# Side-chain swaps at a minibinder interface with ScpB

Target, the SMC-Scp complex subunit ScpB from an Armatimonadota bacterium: MEDRELSEVLEALLFASGEPVSLDRLIDATEEPRERVARVLEEMRAQPRGGLLVAEVAGGWMLCTRPEYAPFITRLLRVQPQRLSRAALETLAIIAYRQPITGPEIEAIRGVSIDGVLGTLLARGLVCEAGRKQAPGRPILYKTTEEFLRYLGIRDLAELPPLEE

Starting minibinder, 84 residues: MSEEEKLYEKFVDLFNESANLYKLFVNTPNSSADTLEEAGYGKPDPNDLDEMERVVEDLIEKGNYKEVLVLILQFIFVRVMKRR

Predicted structure:
Amino acid sequence: MEDRELSEVLEALLFASGEPVSLDRLIDATEEPRERVARVLEEMRAQPRGGLLVAEVAGGWMLCTRPEYAPFITRLLRVQPQRLSRAALETLAIIAYRQPITGPEIEAIRGVSIDGVLGTLLARGLVCEAGRKQAPGRPILYKTTEEFLRYLGIRDLAELPPLEE
Amino acid sequence: MSEEEKLYEKFVDLFNESANLYKLFVNTPNSSADTLEEAGYGKPDPNDLDEMERVVEDLIEKGNYKEVLVLILQFIFVRVMKRR
Repeated sequence: MEDRELSEVLEALLFASGEPVSLDRLIDATEEPRERVARVLEEMRAQPRGGLLVAEVAGGWMLCTRPEYAPFITRLLRVQPQRLSRAALETLAIIAYRQPITGPEIEAIRGVSIDGVLGTLLARGLVCEAGRKQAPGRPILYKTTEEFLRYLGIRDLAELPPLEE
Repeated sequence: MSEEEKLYEKFVDLFNESANLYKLFVNTPNSSADTLEEAGYGKPDPNDLDEMERVVEDLIEKGNYKEVLVLILQFIFVRVMKRR
């Protein structure tokens, strides 16, 4: 398969997926060498295609629109907004920076009960249970998810700004 | 209300607006977040309210919603930790 054809195949795979696709899955689907698939993906990322671009998100590759076309897309699709309350955002921020962390530890930081907002974050898939802390009561530990990474558009947690005061 | 609380409420709104625009792009095969303006604001100080507001507004104008989201999340965390 020539590089031009591989690029077209990869574009079709990313379009059809609608979610980030790992390099390993792209290698398996194309039956091409890792080095070649990776090189062609980097070339695709370097050359946006009309209204689209290729991005690496949440440890995978994804086909996206250019952000400057957002007003047109919003007008066409009429997507309903998904809104997190101030309380939910505060809880999410704490988990993002202090994970793995227990509910009581989060409540100690926030000074209020978090049961409702934690339920919201769990239901939206932004956080999940990460086992139980070895402490009295064995409280549940929480962490962020792969969906959280997609929600922010980051590859991994290292892209969060560091806390150096 | 303090200037800090006004900015905090503004940032909560801007986070949700930016996340909705970004989620629209990620949840369809034709969305984007990160290649347009990766360059350059350095690391704004989340304790400098004027700098944070200026940087966030400029990023929104340029359509760099990924950086808006991560900067506001950091800002919220820093503010929450100061209150405890």

The site centered on a nonpolar patch of the target (Leu89, Ala93, Phe148, Tyr151, Leu152), bordered by charged residues including Arg83, Arg86 and Glu90. Binder helices 1 and 4 covered it, while the loop after helix 1 reached target Met62, Ala70 and Ile73.

All structures were predicted, and the changes in binding were computed from them rather than measured. Each step applied swaps to the parent, the best binder up to that point.

## Helix 1 and the loops

The first step was F15I+N30Q+M81E. Binder Phe15 had rested against target Leu89, Tyr151 and Leu152, and Met81 against target Ile109, while Asn30 had no stable partner. Predicted binding was weaker. The binder shifted, Ile15 reached only Leu89, and Glu81 formed a salt bridge with target Arg98. Reduced nonpolar coverage may have outweighed that bridge, though no swap was isolated.

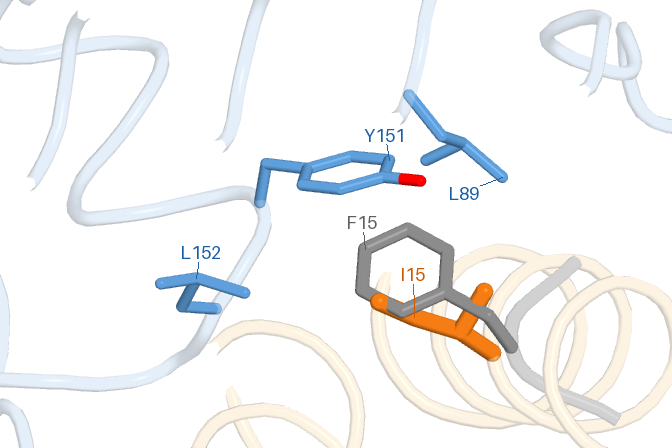
F15I beside target Leu89, Tyr151 and Leu152, with the old side chain gray, the new one orange and target residues blue. Here and below, any dashes link polar atoms that lie close in one sampled model; the text follows the consensus of the predictions, so the two can differ.

F15K+G63Y+R83Y replaced the same phenylalanine, along with Gly63, which grazed target Pro67, and binder Arg83, which paired with target Glu90 near target Arg86. The combination was expected to reduce affinity sharply. No reliable arrangement of the complex emerged, leaving the cause unresolved.

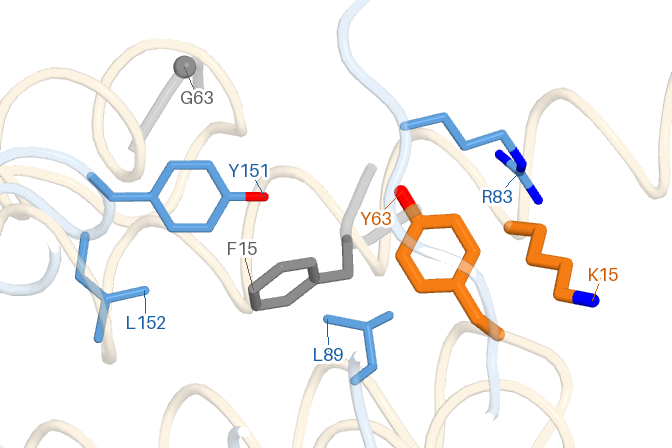
F15K and G63Y, laid onto the parent's pose, with target Arg83, Leu89, Tyr151 and Leu152.

P29A changed a loop residue that had no lasting contact with the target. This swap was expected to hurt binding. Alanine found no partner either, so contacts did not explain the result; proline's restricted backbone may have helped shape the loop.

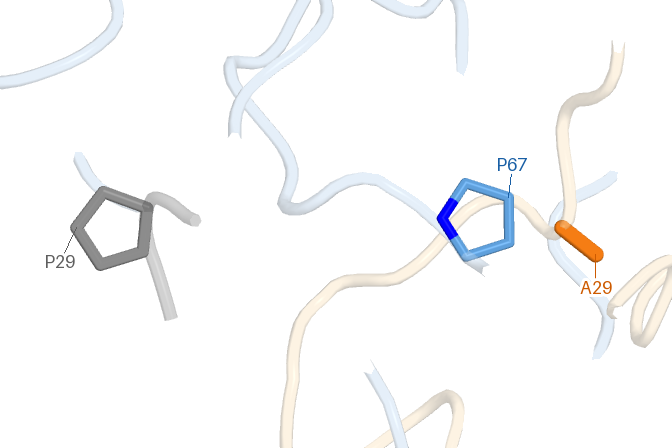
P29A with target Pro67, the parent laid onto the variant's pose.

Next came Y22I+T28S+S32P. Binder Tyr22 had lain against target Tyr151, Leu152 and Gly153, whereas Thr28 and Ser32 had no regular partners. Predicted binding was stronger, and this variant became the parent. Ile22 only brushed the tyrosine's former neighbors, and Ser28 skimmed target Leu53, Ala55 and Pro67. Pro32 met target Glu159, which lost its salt bridge to binder Lys66. A smaller residue at 22 and a rigid one at 32 may together have seated the intervening loop better.

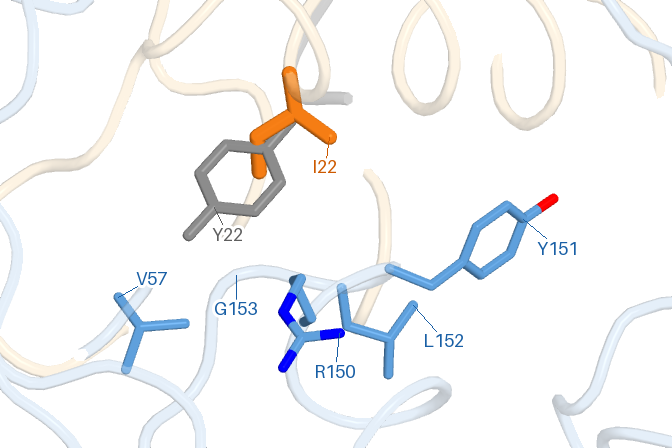
Y22I with target Tyr151, Leu152 and Gly153.

## Helix 4 and neighboring loops

V70L enlarged a binder valine that sat against target Leu160 and Pro161. The change was expected to reduce affinity. Leu70 additionally reached target Ile154, and binder Lys66 regained its bridge to target Glu159, but binder Pro32 lost contact there. The longer side chain may have nudged its surroundings out of a better fit.

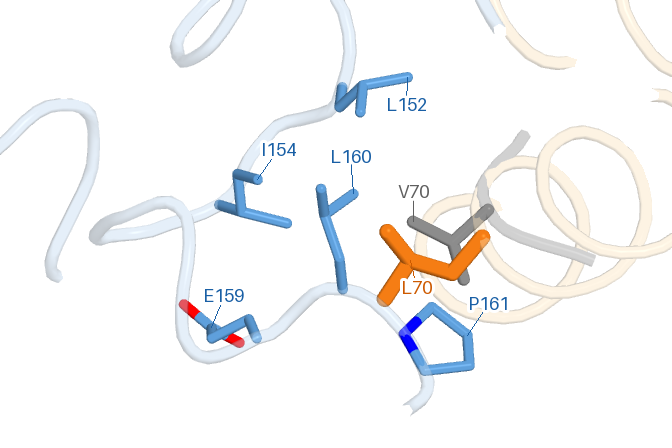
V70L among target Ile154, Glu159, Leu160 and Pro161.

In L69Y+L73Q+R83N, binder Leu69 had touched target Leu152, Leu73 had covered target Ala93 and Phe148, and binder Arg83 had paired with target Glu90. Predicted binding was far weaker, and the binder could not be placed with confidence. Polar groups and extra bulk plausibly suited the nonpolar patch poorly, although the swaps were not separated.

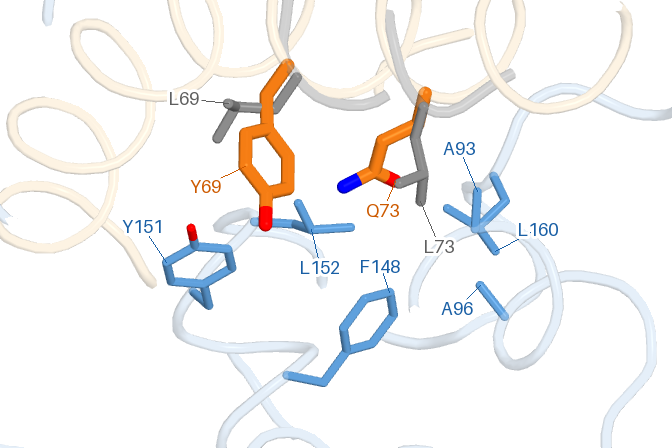
L73Q and L69Y, laid onto the parent's pose, with target Ala93, Phe148 and Leu152.

P29Q+S31E+G63F altered three loop positions. In this parent, Pro29 leaned on target Arg45, Ser31 touched target Glu159, and Gly63 lay at the edge of target Pro67. Together the swaps were expected to hurt. Phe63 gained contact with target Pro67 and Glu68, but Gln29 scarcely reached Arg45, and binder Glu31 and Pro32 both left Glu159. Repulsion between the glutamates was one possible cause, and loss of Pro29, already unfavorable alone, was another.

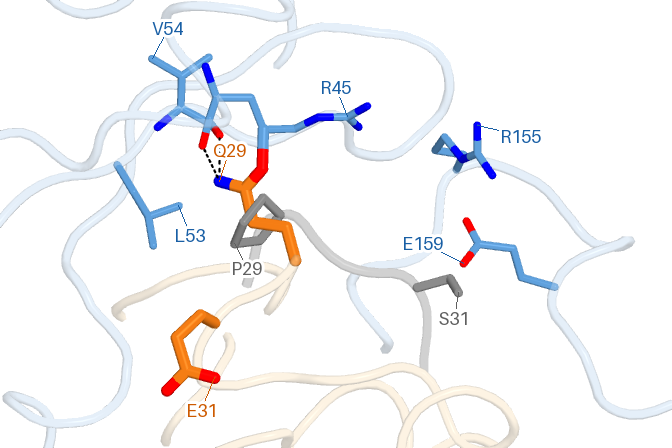
P29Q and S31E with target Arg45 and Glu159.

D34E+N64Y+F77V changed two residues without persistent contacts, plus Phe77, which spanned target Ala93, Ile94, Tyr97, Arg98 and Leu163. This set was expected to enhance affinity and was carried forward. Glu34 remained free, Tyr64 settled on target Pro67, and Val77 retained Ala93 and Tyr97. Elsewhere, binder Leu24 reached target Leu77, binder Leu73 reached Tyr97, and binder Asn30 hydrogen-bonded to target Arg45. The gain could have come from the tyrosine or from these wider adjustments.

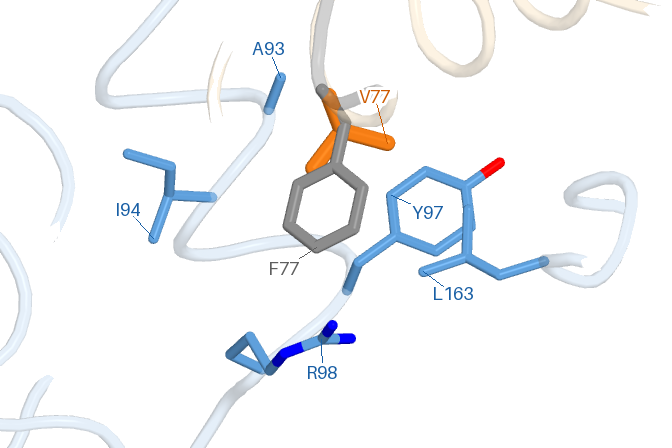
F77V with target Ala93, Ile94, Tyr97, Arg98 and Leu163.

## The end of helix 1 and its loop

F25G removed a side chain that by now lay on target Met62, at a position whose backbone hydrogen-bonded to target Thr65. Predicted binding was stronger, making this the new parent. Gly25 gave up Met62 but kept the backbone bonds. Glycine's small size and flexibility may have let them form with less strain.

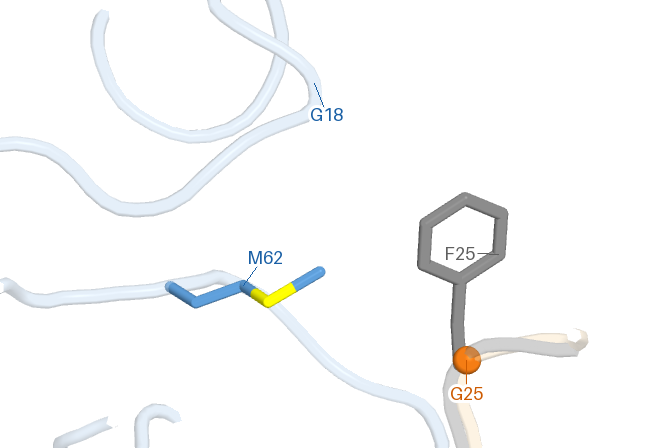
F25G with target Gly18 and Met62.

Before F15E+A19V+R84E, binder Phe15 covered target Leu89, Tyr151 and Leu152, Ala19 touched that same tyrosine, and Arg84 just reached target Ile109. Predicted binding was essentially unchanged, so the parent stayed. Glu15 kept Leu89 and hydrogen-bonded to Tyr151, Val19 lay against Tyr151, and Glu84 rested on Ile109. These contacts may have offset the loss of the ring and of the bond from binder Asn16 to target Leu84.

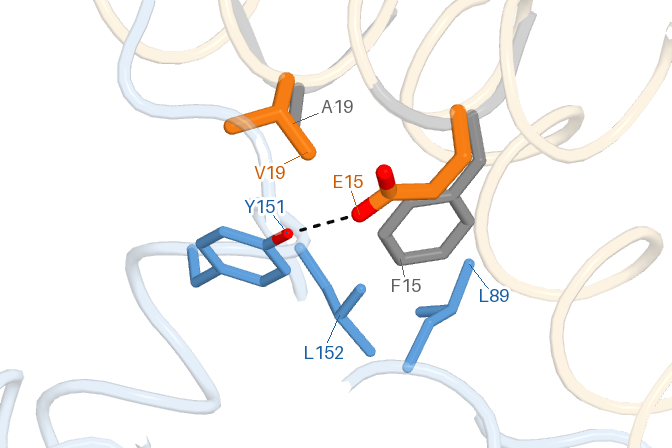
F15E and A19V with target Leu89, Tyr151 and Leu152.

K23S+G25N+V26F involved Lys23, which grazed target Gln82, Gly25, bonded to target Thr65, and Val26, which touched target Ala70. The step was expected to reduce affinity. Ser23 brushed target Val79, and Phe26 spread across target Thr65, Ala70, Ile73 and Thr74. Asn25 reached target Met62 but kept only part of the bonding to Thr65, while binder Ile22 and Leu24 lost target Leu152 and Ile73, respectively. Added bulk may have displaced the loop.

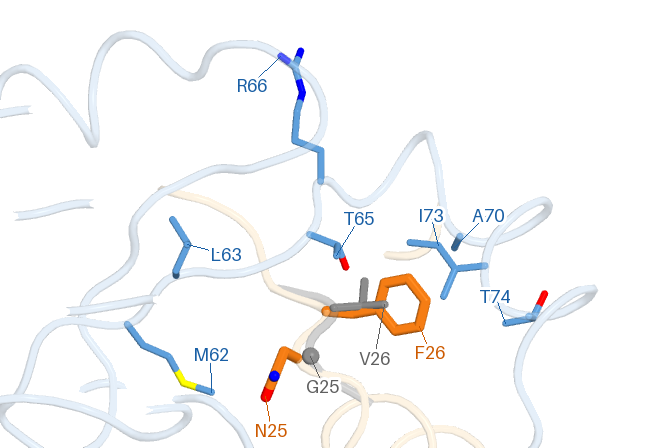
V26F and G25N with target Met62, Thr65, Ala70, Ile73 and Thr74.

## The charged rim and helix 4

Y8W+N16F+Q74S replaced hydrogen-bonding residues: binder Tyr8 had bonded to target Glu90, Asn16 to the backbone of target Leu84, and Gln74 to that of target Pro162. Modelled affinity stayed about level, and the swaps were not kept. Those bonds disappeared, but Trp8 still lay on target Arg86 and Glu90, Ser74 on target Pro161, and Phe16 covered target Arg83, Leu84 and Leu89. Broader packing may have compensated.

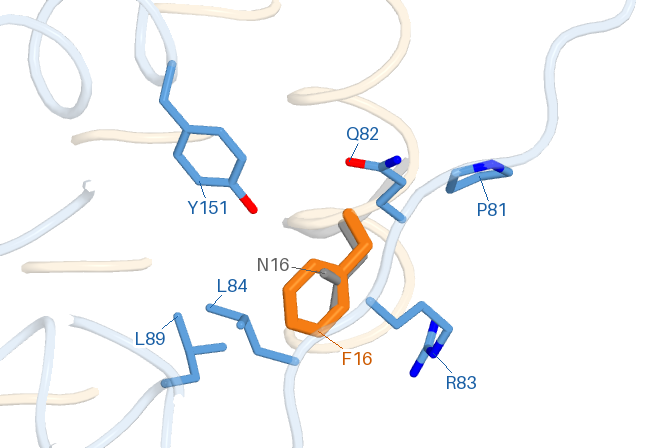
N16F with target Arg83, Leu84 and Leu89.

Y8E+S18A+V77F changed Tyr8, which lay across target Arg86 and Glu90, the unengaged Ser18, and Val77, then touching target Ala93, Tyr97 and Leu163. It was expected neither to help nor to hurt, and the parent remained. Glu8 formed a salt bridge with Arg86 as binder Glu9 lost its own, and Ala18 stayed free. Phe77 recovered target Ile94 and Arg98, while binder Leu73 lost Tyr97. The variant appeared to trade one set of contacts for another.

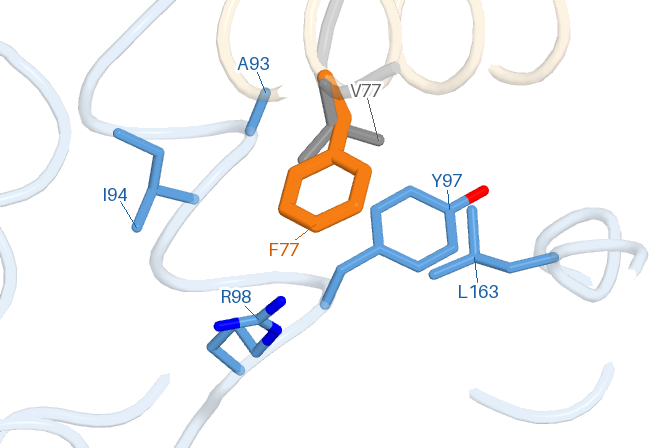
V77F with target Ala93, Ile94, Tyr97, Arg98 and Leu163.

Y8Q+D13K+R83Q replaced the same tyrosine, together with binder Asp13, paired with target Arg83, and binder Arg83, paired with target Glu90. Predicted binding was comparable to that of the parent, which was retained. Gln8 hydrogen-bonded to target Arg86, Lys13 hardly met its neighboring arginine, and Gln83 had no consistent partner. The lost salt bridges may have been worth little, as is common near solvent, and removing binder Arg83 may also have eased repulsion from target Arg86.

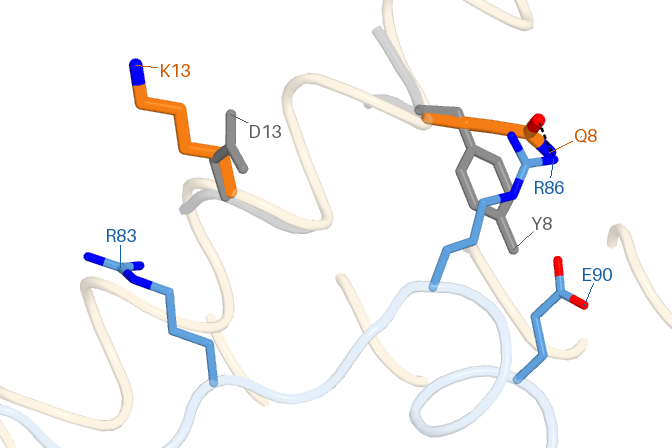
Y8Q and D13K with target Arg83, Arg86 and Glu90.

Y8E+S28T+V77F again replaced Tyr8, on target Arg86 and Glu90, and Val77, on target Ala93, Tyr97 and Leu163, along with Ser28, which skimmed target Leu53, Ala55 and Pro67. No appreciable change in affinity was predicted, and the parent stood. Thr28 kept the same faint contacts, Glu8 took over binder Glu9's bridge, and Phe77 spread further as binder Leu73 lost Tyr97. This suggested that T28S and F77V had not driven the earlier gains.

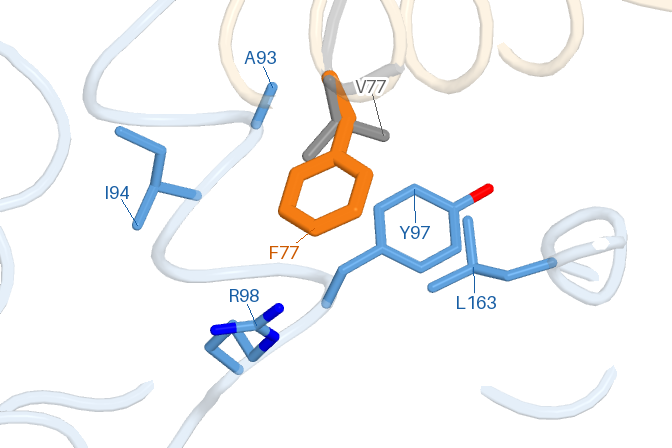
V77F beside target Ile94, Tyr97, Arg98 and Leu163.

## The whole interface

The top-ranked design carried Y22I+F25G+T28S+S32P+D34E+N64Y+F77V, and its predicted binding was far stronger than that of the start, with a confidently modelled interface.

Final sequence: MSEEEKLYEKFVDLFNESANLIKLGVNSPNSPAETLEEAGYGKPDPNDLDEMERVVEDLIEKGYYKEVLVLILQFIVVRVMKRR

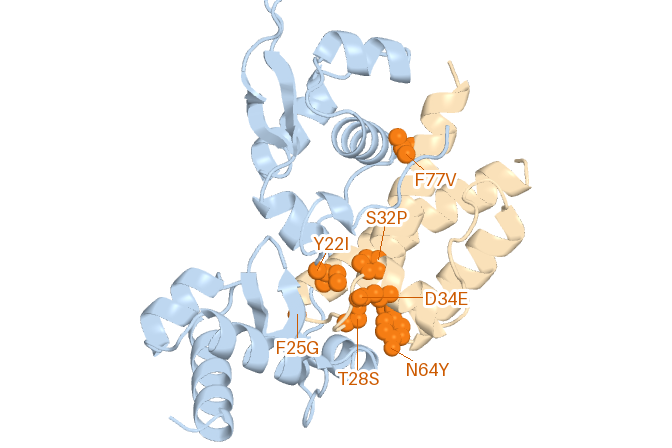
The final complex, with the target pale blue, the binder pale orange and side chains that differ from the start as orange spheres.

The predictions favored a nonpolar face on binder helix 4: leucines at 69 and 73 over target Ala93, Phe148 and Leu152, and valine rather than leucine at 70. In the loop, they favored glycine at 25, backbone-bonded to target Thr65, and proline at 29. Binder Ile22, Pro32 and Tyr64 were supported only as members of combinations.

Binder positions 8, 13 and 16 tolerated varied chemistry, and 77 accepted valine or phenylalanine. Position 15 accepted phenylalanine or, alongside other swaps, glutamate, whereas isoleucine and lysine appeared only in lower-ranked variants. With the caution due to combined swaps, the predictions argued against polar replacements at 69 and 73, added bulk at 25 and 26, aromatic residues at 63, and an acidic residue at 31 beside target Glu159.